The target is the bacterial small ribosomal subunit protein bS16: MVKLRMTKTGRNRHMTFRLVAADSRSPRDGRHIELLGHYDPHQKDNARKFSFDRERVEYWLGKGAQPSILVWSLLRKHGINKKTAGETRKKLSGKPA

The starting binder is an antibody Fv: VH: QVQLQESGPGLVKPSETLSLTCTVSGFPVSGGYWHWVRQAPGKGLEWLGVIGSSGNTDYNTPFTSRLTISVDTSKNQFSLKLSSVTAADTAVYYCARDNFSYFDHWGQGTLVTVSS VL: EIVLTQSPDFQSVTPKEKVTITCRASQSLYNVLHWYQQKPDQSPKLLIKHASTLESGIPSRFSGSGSGTDFTLTINSLEAEDAATYYCQQYLMESVTFGQGTKLEIK

Here is the predicted structure of the unmutated complex.
Amino acid sequence: MVKLRMTKTGRNRHMTFRLVAADSRSPRDGRHIELLGHYDPHQKDNARKFSFDRERVEYWLGKGAQPSILVWSLLRKHGINKKTAGETRKKLSGKPA
Amino acid sequence: QVQLQESGPGLVKPSETLSLTCTVSGFPVSGGYWHWVRQAPGKGLEWLGVIGSSGNTDYNTPFTSRLTISVDTSKNQFSLKLSSVTAADTAVYYCARDNFSYFDHWGQGTLVTVSS
Amino acid sequence: EIVLTQSPDFQSVTPKEKVTITCRASQSLYNVLHWYQQKPDQSPKLLIKHASTLESGIPSRFSGSGSGTDFTLTINSLEAEDAATYYCQQYLMESVTFGQGTKLEIK
């Protein structure tokens, strides 16, 4: 199963994150399938705080990828439609974005 | 339109520090991830490293001891310093912006020659 | 580190010929593999992203295919302006790697 999650980037000072597609069976060492975006919670400009490849995010959601709670809250604020993610795999959810 | 332009000295003496600047226009440097890539004459592309919006960096393993990438948000620039250079560091140096997994904008490149 | 191995290193080609360049990855990349063209004295130029998606403005004679570890760039009916060096590239999280390059020259 593919998940959409945040992973910590860089080493120190300011926590920043990358949005990635990852195999849920690929645990601890964090090899990821695709880098999808950047999230900097310290960015003063809210419009630049979160950026992502919309087409690739929608591609993975259409393949049944499961976003984490944080990822989904960010994607929803940027107009991502959960109907695309649920139409082929998660009809039982019944919750639109 | 995002545009990137490399600048800096074209000649550096062995054992000294190579220093380059990339000037970014059309996009704030604080909002992106910025890379340095080089190409020795007649050779392939070699990734050096990346700096993100908060100053976080990742460096290609061979360069971790010699390479520093930094950002200056007031000038909308990011920079490269490579210490203890040798003739093997002679290359065209490119700056580039990532679009997550690929590079959609490149500078024109600047040749740096390491010679006495 | 993920190693990308291109084949061939060099090919002398005739205009209108179909040309195929391969890139083999040391680990699965799924479809996350990109192709660049670099003409002499120029910056690299993105051709194909995610193995098979043609970048805007790139002629339709270029195409890409593959997934996992084996990827192919195809030029249908080569034109003289396609004489260049071609690179595959990946970026899984911590490092970027390029293939060693494939140089095409016109006979």

The site centres on target strands that carry Arg18, Ile33 to Tyr39, Ser51 and Phe52, bordered by loops and by the helical residues Arg48, Arg56 and Trp60. Binder residues take the prefix H: for the heavy chain or L: for the light chain, and target residues take none. Numbering runs sequentially along each chain and follows no antibody scheme. All structures and binding outcomes here are computed, and none is measured.

## Variant 1: H:Phe100

The first substitution is H:phenylalanine 100 to tyrosine, in CDR-H3. The original ring lies against Leu35 to His38 and Ser51 to Asp53. In the prediction, the change seems to diminish affinity, and the starting design remains the current lead. The variant cannot be placed reliably, perhaps because this snug site has no room for an added hydroxyl.

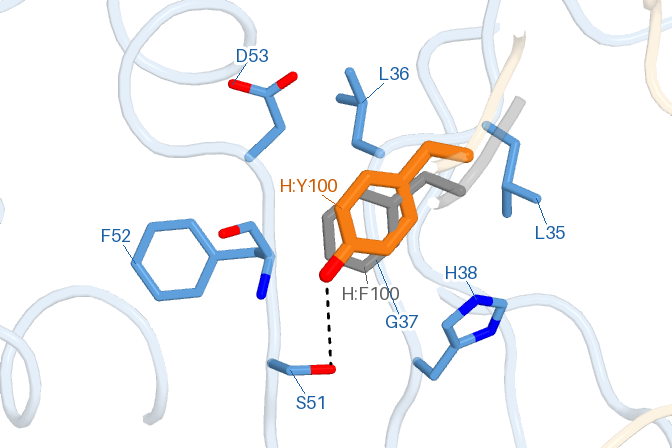
H:Phe100 to tyrosine beside target Leu35 to His38 and Ser51 to Asp53, with the old side chain gray, the new one orange and target residues blue. Each close-up shows one of several predicted models, with close polar atoms joined by dashes; the text goes by what most predictions agree on, which may be fewer bonds.

## Variant 2: L:His50

In CDR-L2, L:histidine 50 to lysine replaces a ring that hydrogen-bonds to Glu34 and rests against Arg56. The predicted outcome is a loss of affinity. No dependable binding geometry emerges. Lysine could pair with Glu34, but it would also bring a positive charge close to Arg56.

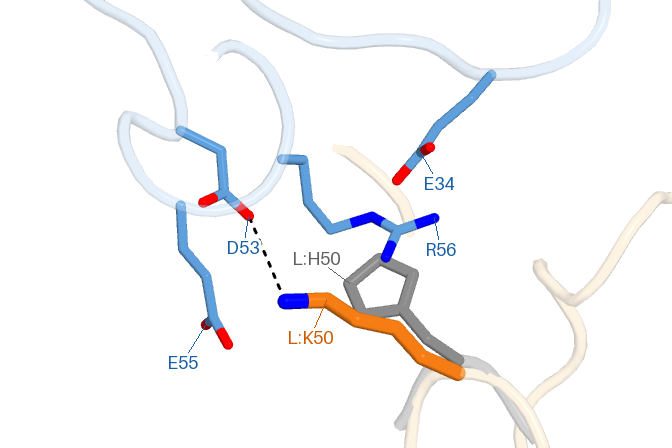
L:His50 to lysine, with target Glu34, Asp53, Glu55 and Arg56.

## Variant 3: H:Ser53

Changing H:serine 53 to aspartate removes a CDR-H2 hydroxyl that hydrogen-bonds to Asp40. This is expected to lower affinity for the target. The modelled complex is uncertain, but repulsion between two neighbouring carboxylates is a plausible cause.

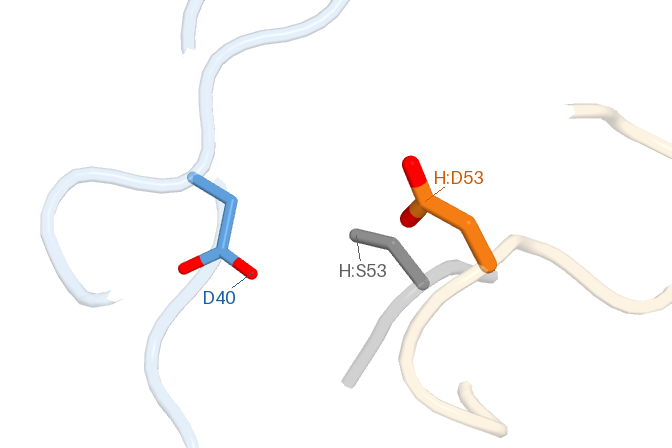
H:Ser53 to aspartate, with target Asp40.

## Variant 4: L:Asn31

In CDR-L1, L:asparagine 31 to aspartate alters a hydrogen-bond partner of Arg56. Introduced into the binder, it improves predicted affinity, and this variant becomes the current lead. The hydrogen bond turns into a salt bridge with little change in side-chain shape. That attraction apparently outweighs both the nearby negative charge of Glu34 and the loss of a hydrogen bond between L:Gln27 and Arg31.

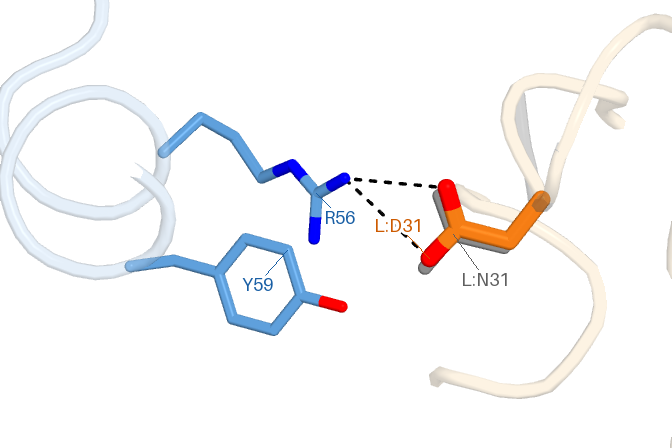
L:Asn31 to aspartate, with target Arg56 and Tyr59.

## Variant 5: H:Asn99 and L:Val32

This variant combines H:asparagine 99 to aspartate with L:valine 32 to serine. The asparagine, in CDR-H3, has no consistent target partner, while the valine, in CDR-L1, lies against Glu34. With both included, the binder is predicted to fall far short of the current lead, and its position on the target is unresolved. Lost nonpolar packing or the added charge could be responsible.

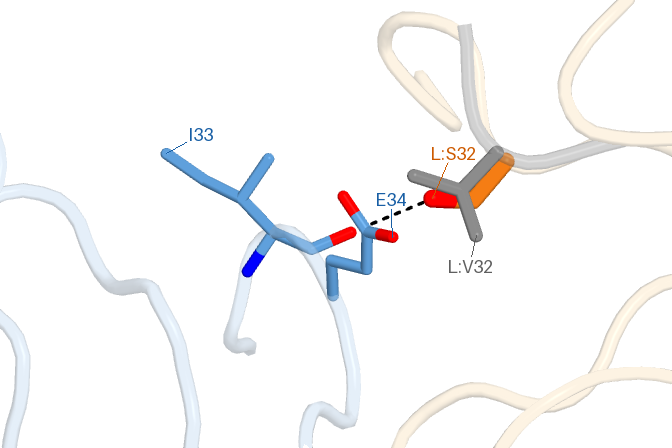
L:Val32 to serine, with target Ile33 and Glu34.

## Variant 6: H:Tyr33 and H:Ser101

Here H:tyrosine 33 to glutamine accompanies H:serine 101 to phenylalanine. The CDR-H1 tyrosine packs against His38, and the CDR-H3 serine only grazes Leu35. The computed verdict on binding is much worse. No reliable arrangement is found. Removing one ring may cost packing and adding another may crowd the interface, but the effects cannot be separated.

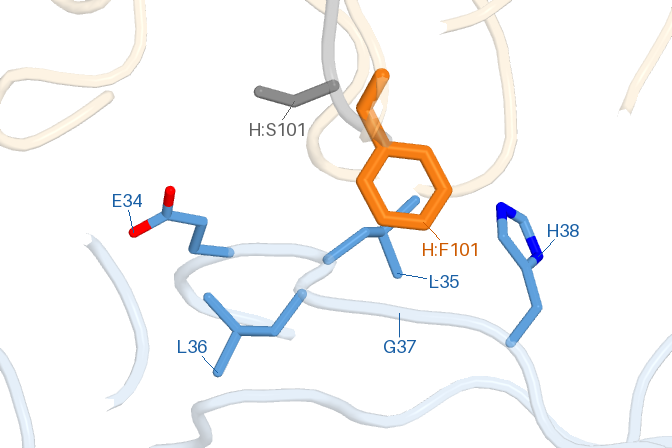
H:Ser101 to phenylalanine, with target Glu34 to His38.

## Variant 7: L:Leu92

In CDR-L3, L:leucine 92 to proline replaces a side chain resting on His32. The substitution seems to enhance modelled affinity and is carried forward.

Proline only skims Arg31 to Leu35. Elsewhere, L:Tyr30 gains packing against Trp60 and L:His50 gains a hydrogen bond to Arg56, while H:Asn56 loses its bond to Thr16. Because proline restricts the backbone, the benefit may come from a loop shape that seats the neighbouring light-chain residues better.

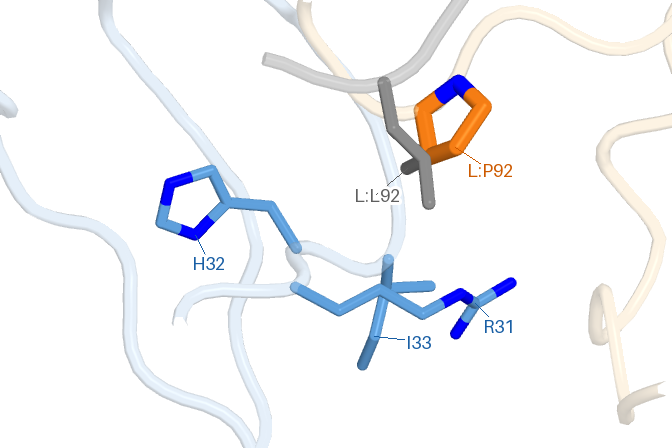
L:Leu92 to proline, with target Arg31, His32 and Ile33.

## Variant 8: L:Ser28

Changing L:serine 28 to glycine affects a CDR-L1 residue with a backbone hydrogen bond to Arg31. The predicted outcome is essentially no change in affinity, so the current lead keeps serine. Glycine makes no persistent target contact, which suggests that this bond contributes little.

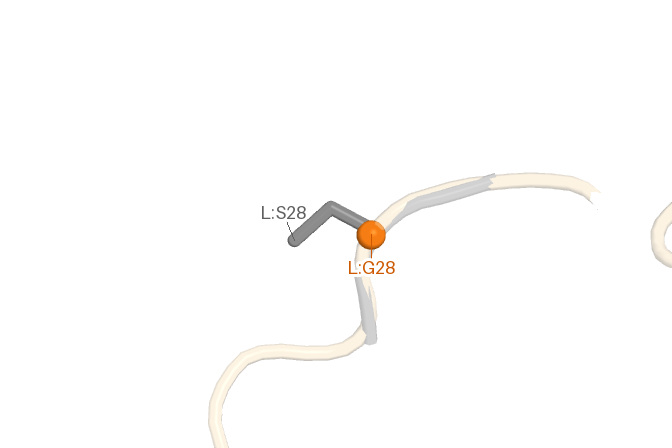
L:Ser28 to glycine, with no target residue near enough to show.

## Variant 9: L:Gln27 and L:His50

This variant pairs L:glutamine 27 to aspartate with L:histidine 50 to tyrosine. The CDR-L1 glutamine brushes Arg31, while the histidine hydrogen-bonds to Glu34 and Arg56 and packs against the latter. Together the changes are expected to lower affinity.

L:Asp27 forms a salt bridge with Arg31. L:Tyr50 packs against Glu34 and Arg56 but hydrogen-bonds only to Glu34. In addition, H:Asn56 gains packing and a hydrogen bond with Thr16, and H:Asp98 bonds to His38. The missing bond to Arg56 may matter, but with so much gained, the contacts do not readily explain the decline.

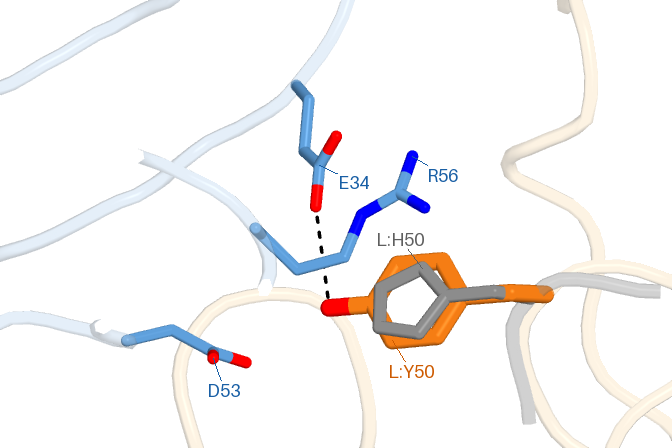
L:His50 to tyrosine, with target Glu34, Asp53 and Arg56.

## Variant 10: L:Ser28 again

The substitution L:serine 28 to glutamine lengthens the residue that has the backbone bond to Arg31. With it, the binder is predicted to track the current lead closely, and serine stays. Glutamine finds no lasting partner. Tolerance of both glycine and glutamine points to a permissive edge position.

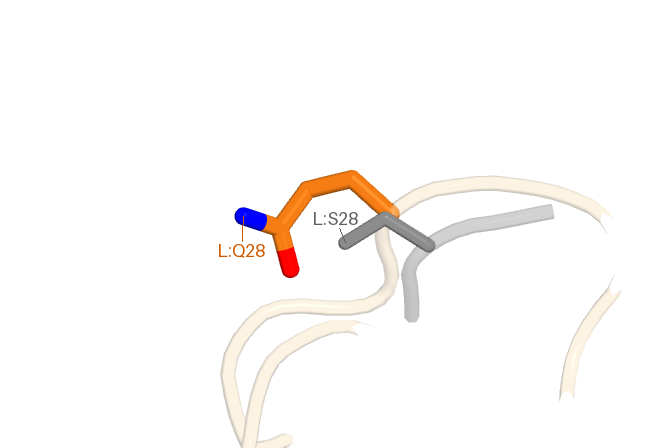
L:Ser28 to glutamine, with no target residue within drawing range.

## Variant 11: H:Ser53 and H:Asn56

Two CDR-H2 substitutions come together, H:serine 53 to leucine and H:asparagine 56 to histidine. In the current lead, the serine just reaches Asp40, and the asparagine lightly touches Thr9, Gly10 and Thr16. The computed verdict is improved binding, and both substitutions enter the current lead.

H:Leu53 packs against Thr16 and His38, while H:His56 lies on Thr9 and hydrogen-bonds to its backbone. The larger side chains probably fill space that was loosely occupied, although neither can be credited alone.

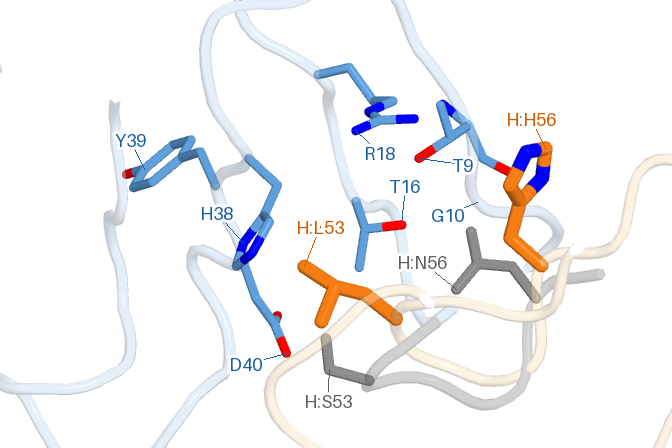
H:Ser53 to leucine and H:Asn56 to histidine, with target residues including Thr9, Thr16, His38 and Asp40.

## Variant 12: L:Val32

Changing L:valine 32 to isoleucine adds one carbon to a side chain now lying against Ile33 and Glu34. It seems to diminish predicted affinity. Isoleucine keeps both contacts, but L:Tyr30 loses a hydrogen bond to Asp23. The extra bulk may nudge the loop away from its best fit.

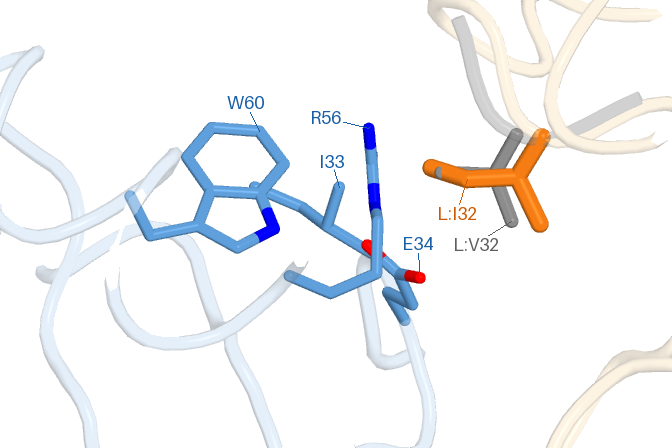
L:Val32 to isoleucine, with target Ile33, Glu34, Arg56 and Trp60.

## Variant 13: L:Tyr30

In CDR-L1, L:tyrosine 30 to aspartate replaces a residue that packs against Ile33 and Trp60 and hydrogen-bonds to Asp23. The predicted outcome is a large loss of affinity. Only the Trp60 contact survives. Aspartate lacks both the broad ring and the donor hydroxyl, and its charge probably suits neither the nonpolar patch nor Asp23.

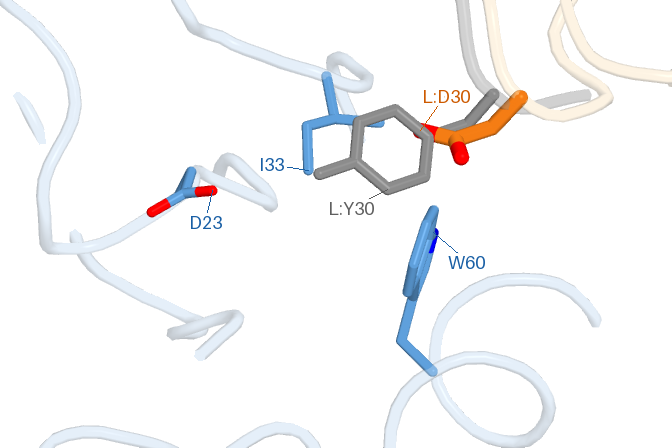
L:Tyr30 to aspartate, with target Asp23, Ile33 and Trp60.

## Variant 14: H:Ser30 and L:Tyr91

Here H:serine 30 to tryptophan joins L:tyrosine 91 to valine. The CDR-H1 serine hydrogen-bonds to Arg48, and the CDR-L3 tyrosine bonds to Arg18 and rests on Leu35. The pair is expected to lower affinity.

Tryptophan packs against Arg48 without the hydrogen bond, and valine makes no consistent target contact. H:Ser54 loses its packing with His14, as does H:Phe100 with Ser51, although L:Gln27 regains its bond to Arg31. Loss of the tyrosine's two roles is a plausible cause, but the tryptophan may contribute too.

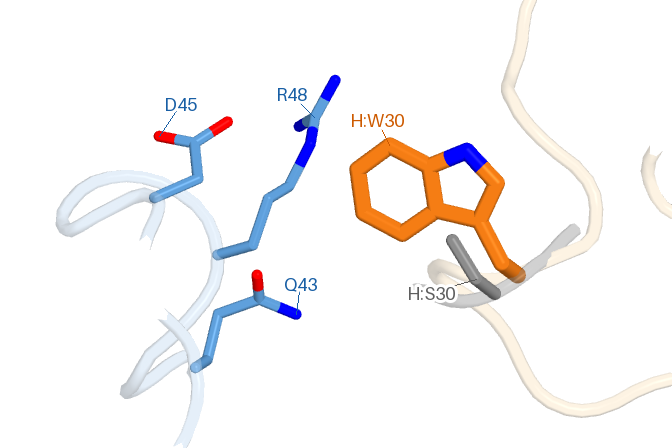
H:Ser30 to tryptophan, with target Gln43, Asp45 and Arg48.

## Variant 15: H:Gly31

In CDR-H1, H:glycine 31 to serine adds a side chain where the binder only grazes His38 and Arg48. Once it is introduced, predicted affinity is about conserved, and the current lead is unchanged. Serine settles against Arg48, a small contact that apparently brings little net benefit.

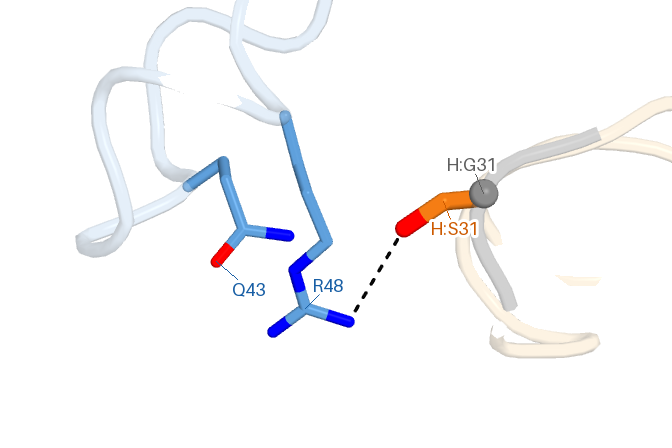
H:Gly31 to serine, with target Gln43 and Arg48.

## Variant 16: L:Glu94

Changing L:glutamate 94 to proline affects a CDR-L3 residue with no regular target partner. With proline included, the binder is expected to stay level with the current lead, which retains glutamate. Proline likewise makes no sustained contact. Hydrogen bonds appear from H:Ser54 to Thr16 and from L:Gln27 to Arg31, without an evident advantage.

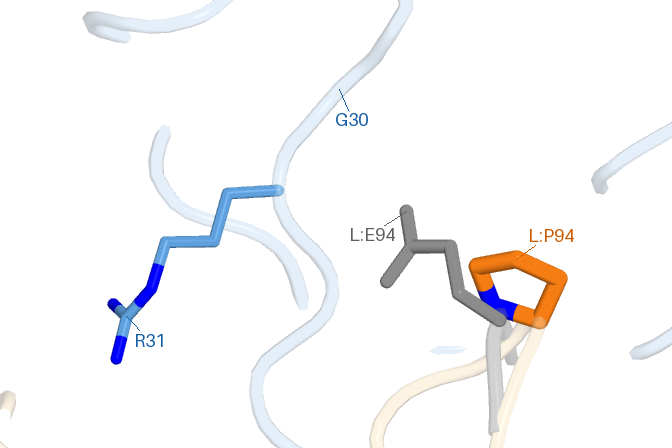
L:Glu94 to proline, with target Gly30 and Arg31.

## Variant 17: H:Leu53 and L:Asp31

This variant combines H:leucine 53 to arginine with L:aspartate 31 to asparagine. The leucine packs against Thr16 and His38, and the aspartate, close to Glu34, forms a salt bridge with Arg56. The computed verdict is greatly worsened binding.

Arginine keeps the His38 contact and hydrogen-bonds to Ser51 but leaves Thr16. Asparagine reduces the salt bridge to a hydrogen bond. Since this reverses variant 4, it probably accounts for part of the loss, while the arginine's share is unknown.

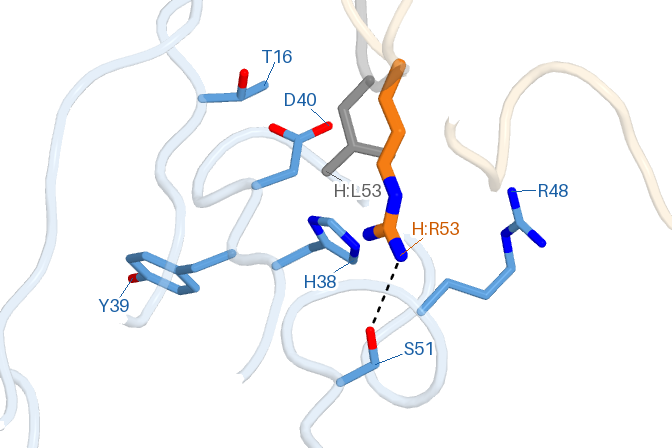
H:Leu53 to arginine, with target residues including Thr16, His38, Arg48 and Ser51.

## Variant 18: H:Phe100 again

The substitution H:phenylalanine 100 to threonine removes the ring that spans Leu35 to His38 and Ser51 to Asp53. It seems to diminish modelled affinity. Threonine hydrogen-bonds to the Leu35 backbone but packs only against Leu35 and Leu36. The new bond apparently cannot repay the surface left uncovered.

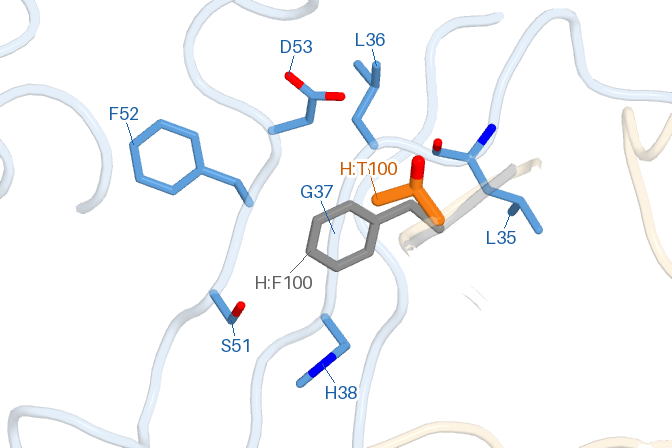
H:Phe100 to threonine, with target Leu35 to His38 and Ser51 to Asp53.

## The resulting design

The best design overall is variant 11, which is predicted to bind far better than the start. It carries L:Asp31, L:Pro92, H:Leu53 and H:His56.

Its sequence is: VH: QVQLQESGPGLVKPSETLSLTCTVSGFPVSGGYWHWVRQAPGKGLEWLGVIGLSGHTDYNTPFTSRLTISVDTSKNQFSLKLSSVTAADTAVYYCARDNFSYFDHWGQGTLVTVSS VL: EIVLTQSPDFQSVTPKEKVTITCRASQSLYDVLHWYQQKPDQSPKLLIKHASTLESGIPSRFSGSGSGTDFTLTINSLEAEDAATYYCQQYPMESVTFGQGTKLEIK

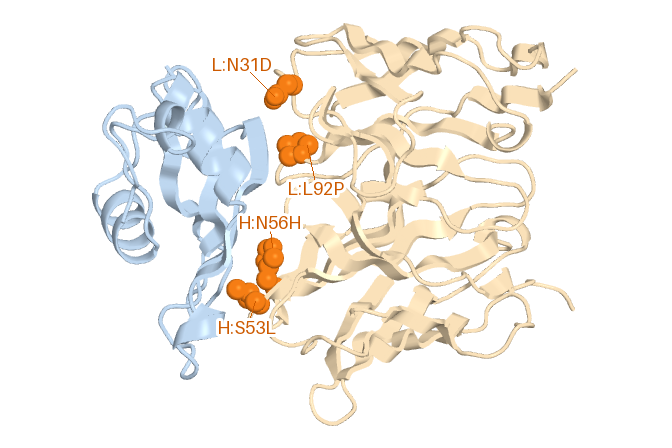
The whole final complex, with the target pale blue, the binder pale orange and the side chains that differ from the start as orange spheres.

## What bS16 asks of a binder

The predictions favor two well-fitted aromatic residues. H:Phe100 covers the strand surface around Leu35 to His38 and Phe52, where phenylalanine does better than either tyrosine or threonine. L:Tyr30 lays its ring against Ile33 and Trp60 and offers its hydroxyl to Asp23.

Around Glu34 and Arg56, they favor a carboxylate at L:31, a compact hydrogen-bonding histidine at L:50 and a nonpolar side chain the size of valine at L:32. Proline is preferred to leucine at L:92, probably for its effect on loop shape. In CDR-H2, leucine at H:53 and histidine at H:56 are favored as a pair, reaching Thr9, Thr16 and His38. H:Tyr33 and L:Tyr91, which join H:Asp98 around Arg18, appear worth keeping, although each tyrosine is replaced only alongside another substitution. L:28, L:94 and H:31 tolerate the changes tried.

The predictions argue against an acid at H:53 or L:30, where it would face a target aspartate, and against lysine at L:50 beside Arg56. They also discourage adding bulk at L:32 or trading the broad packing of H:Phe100 for a hydrogen bond.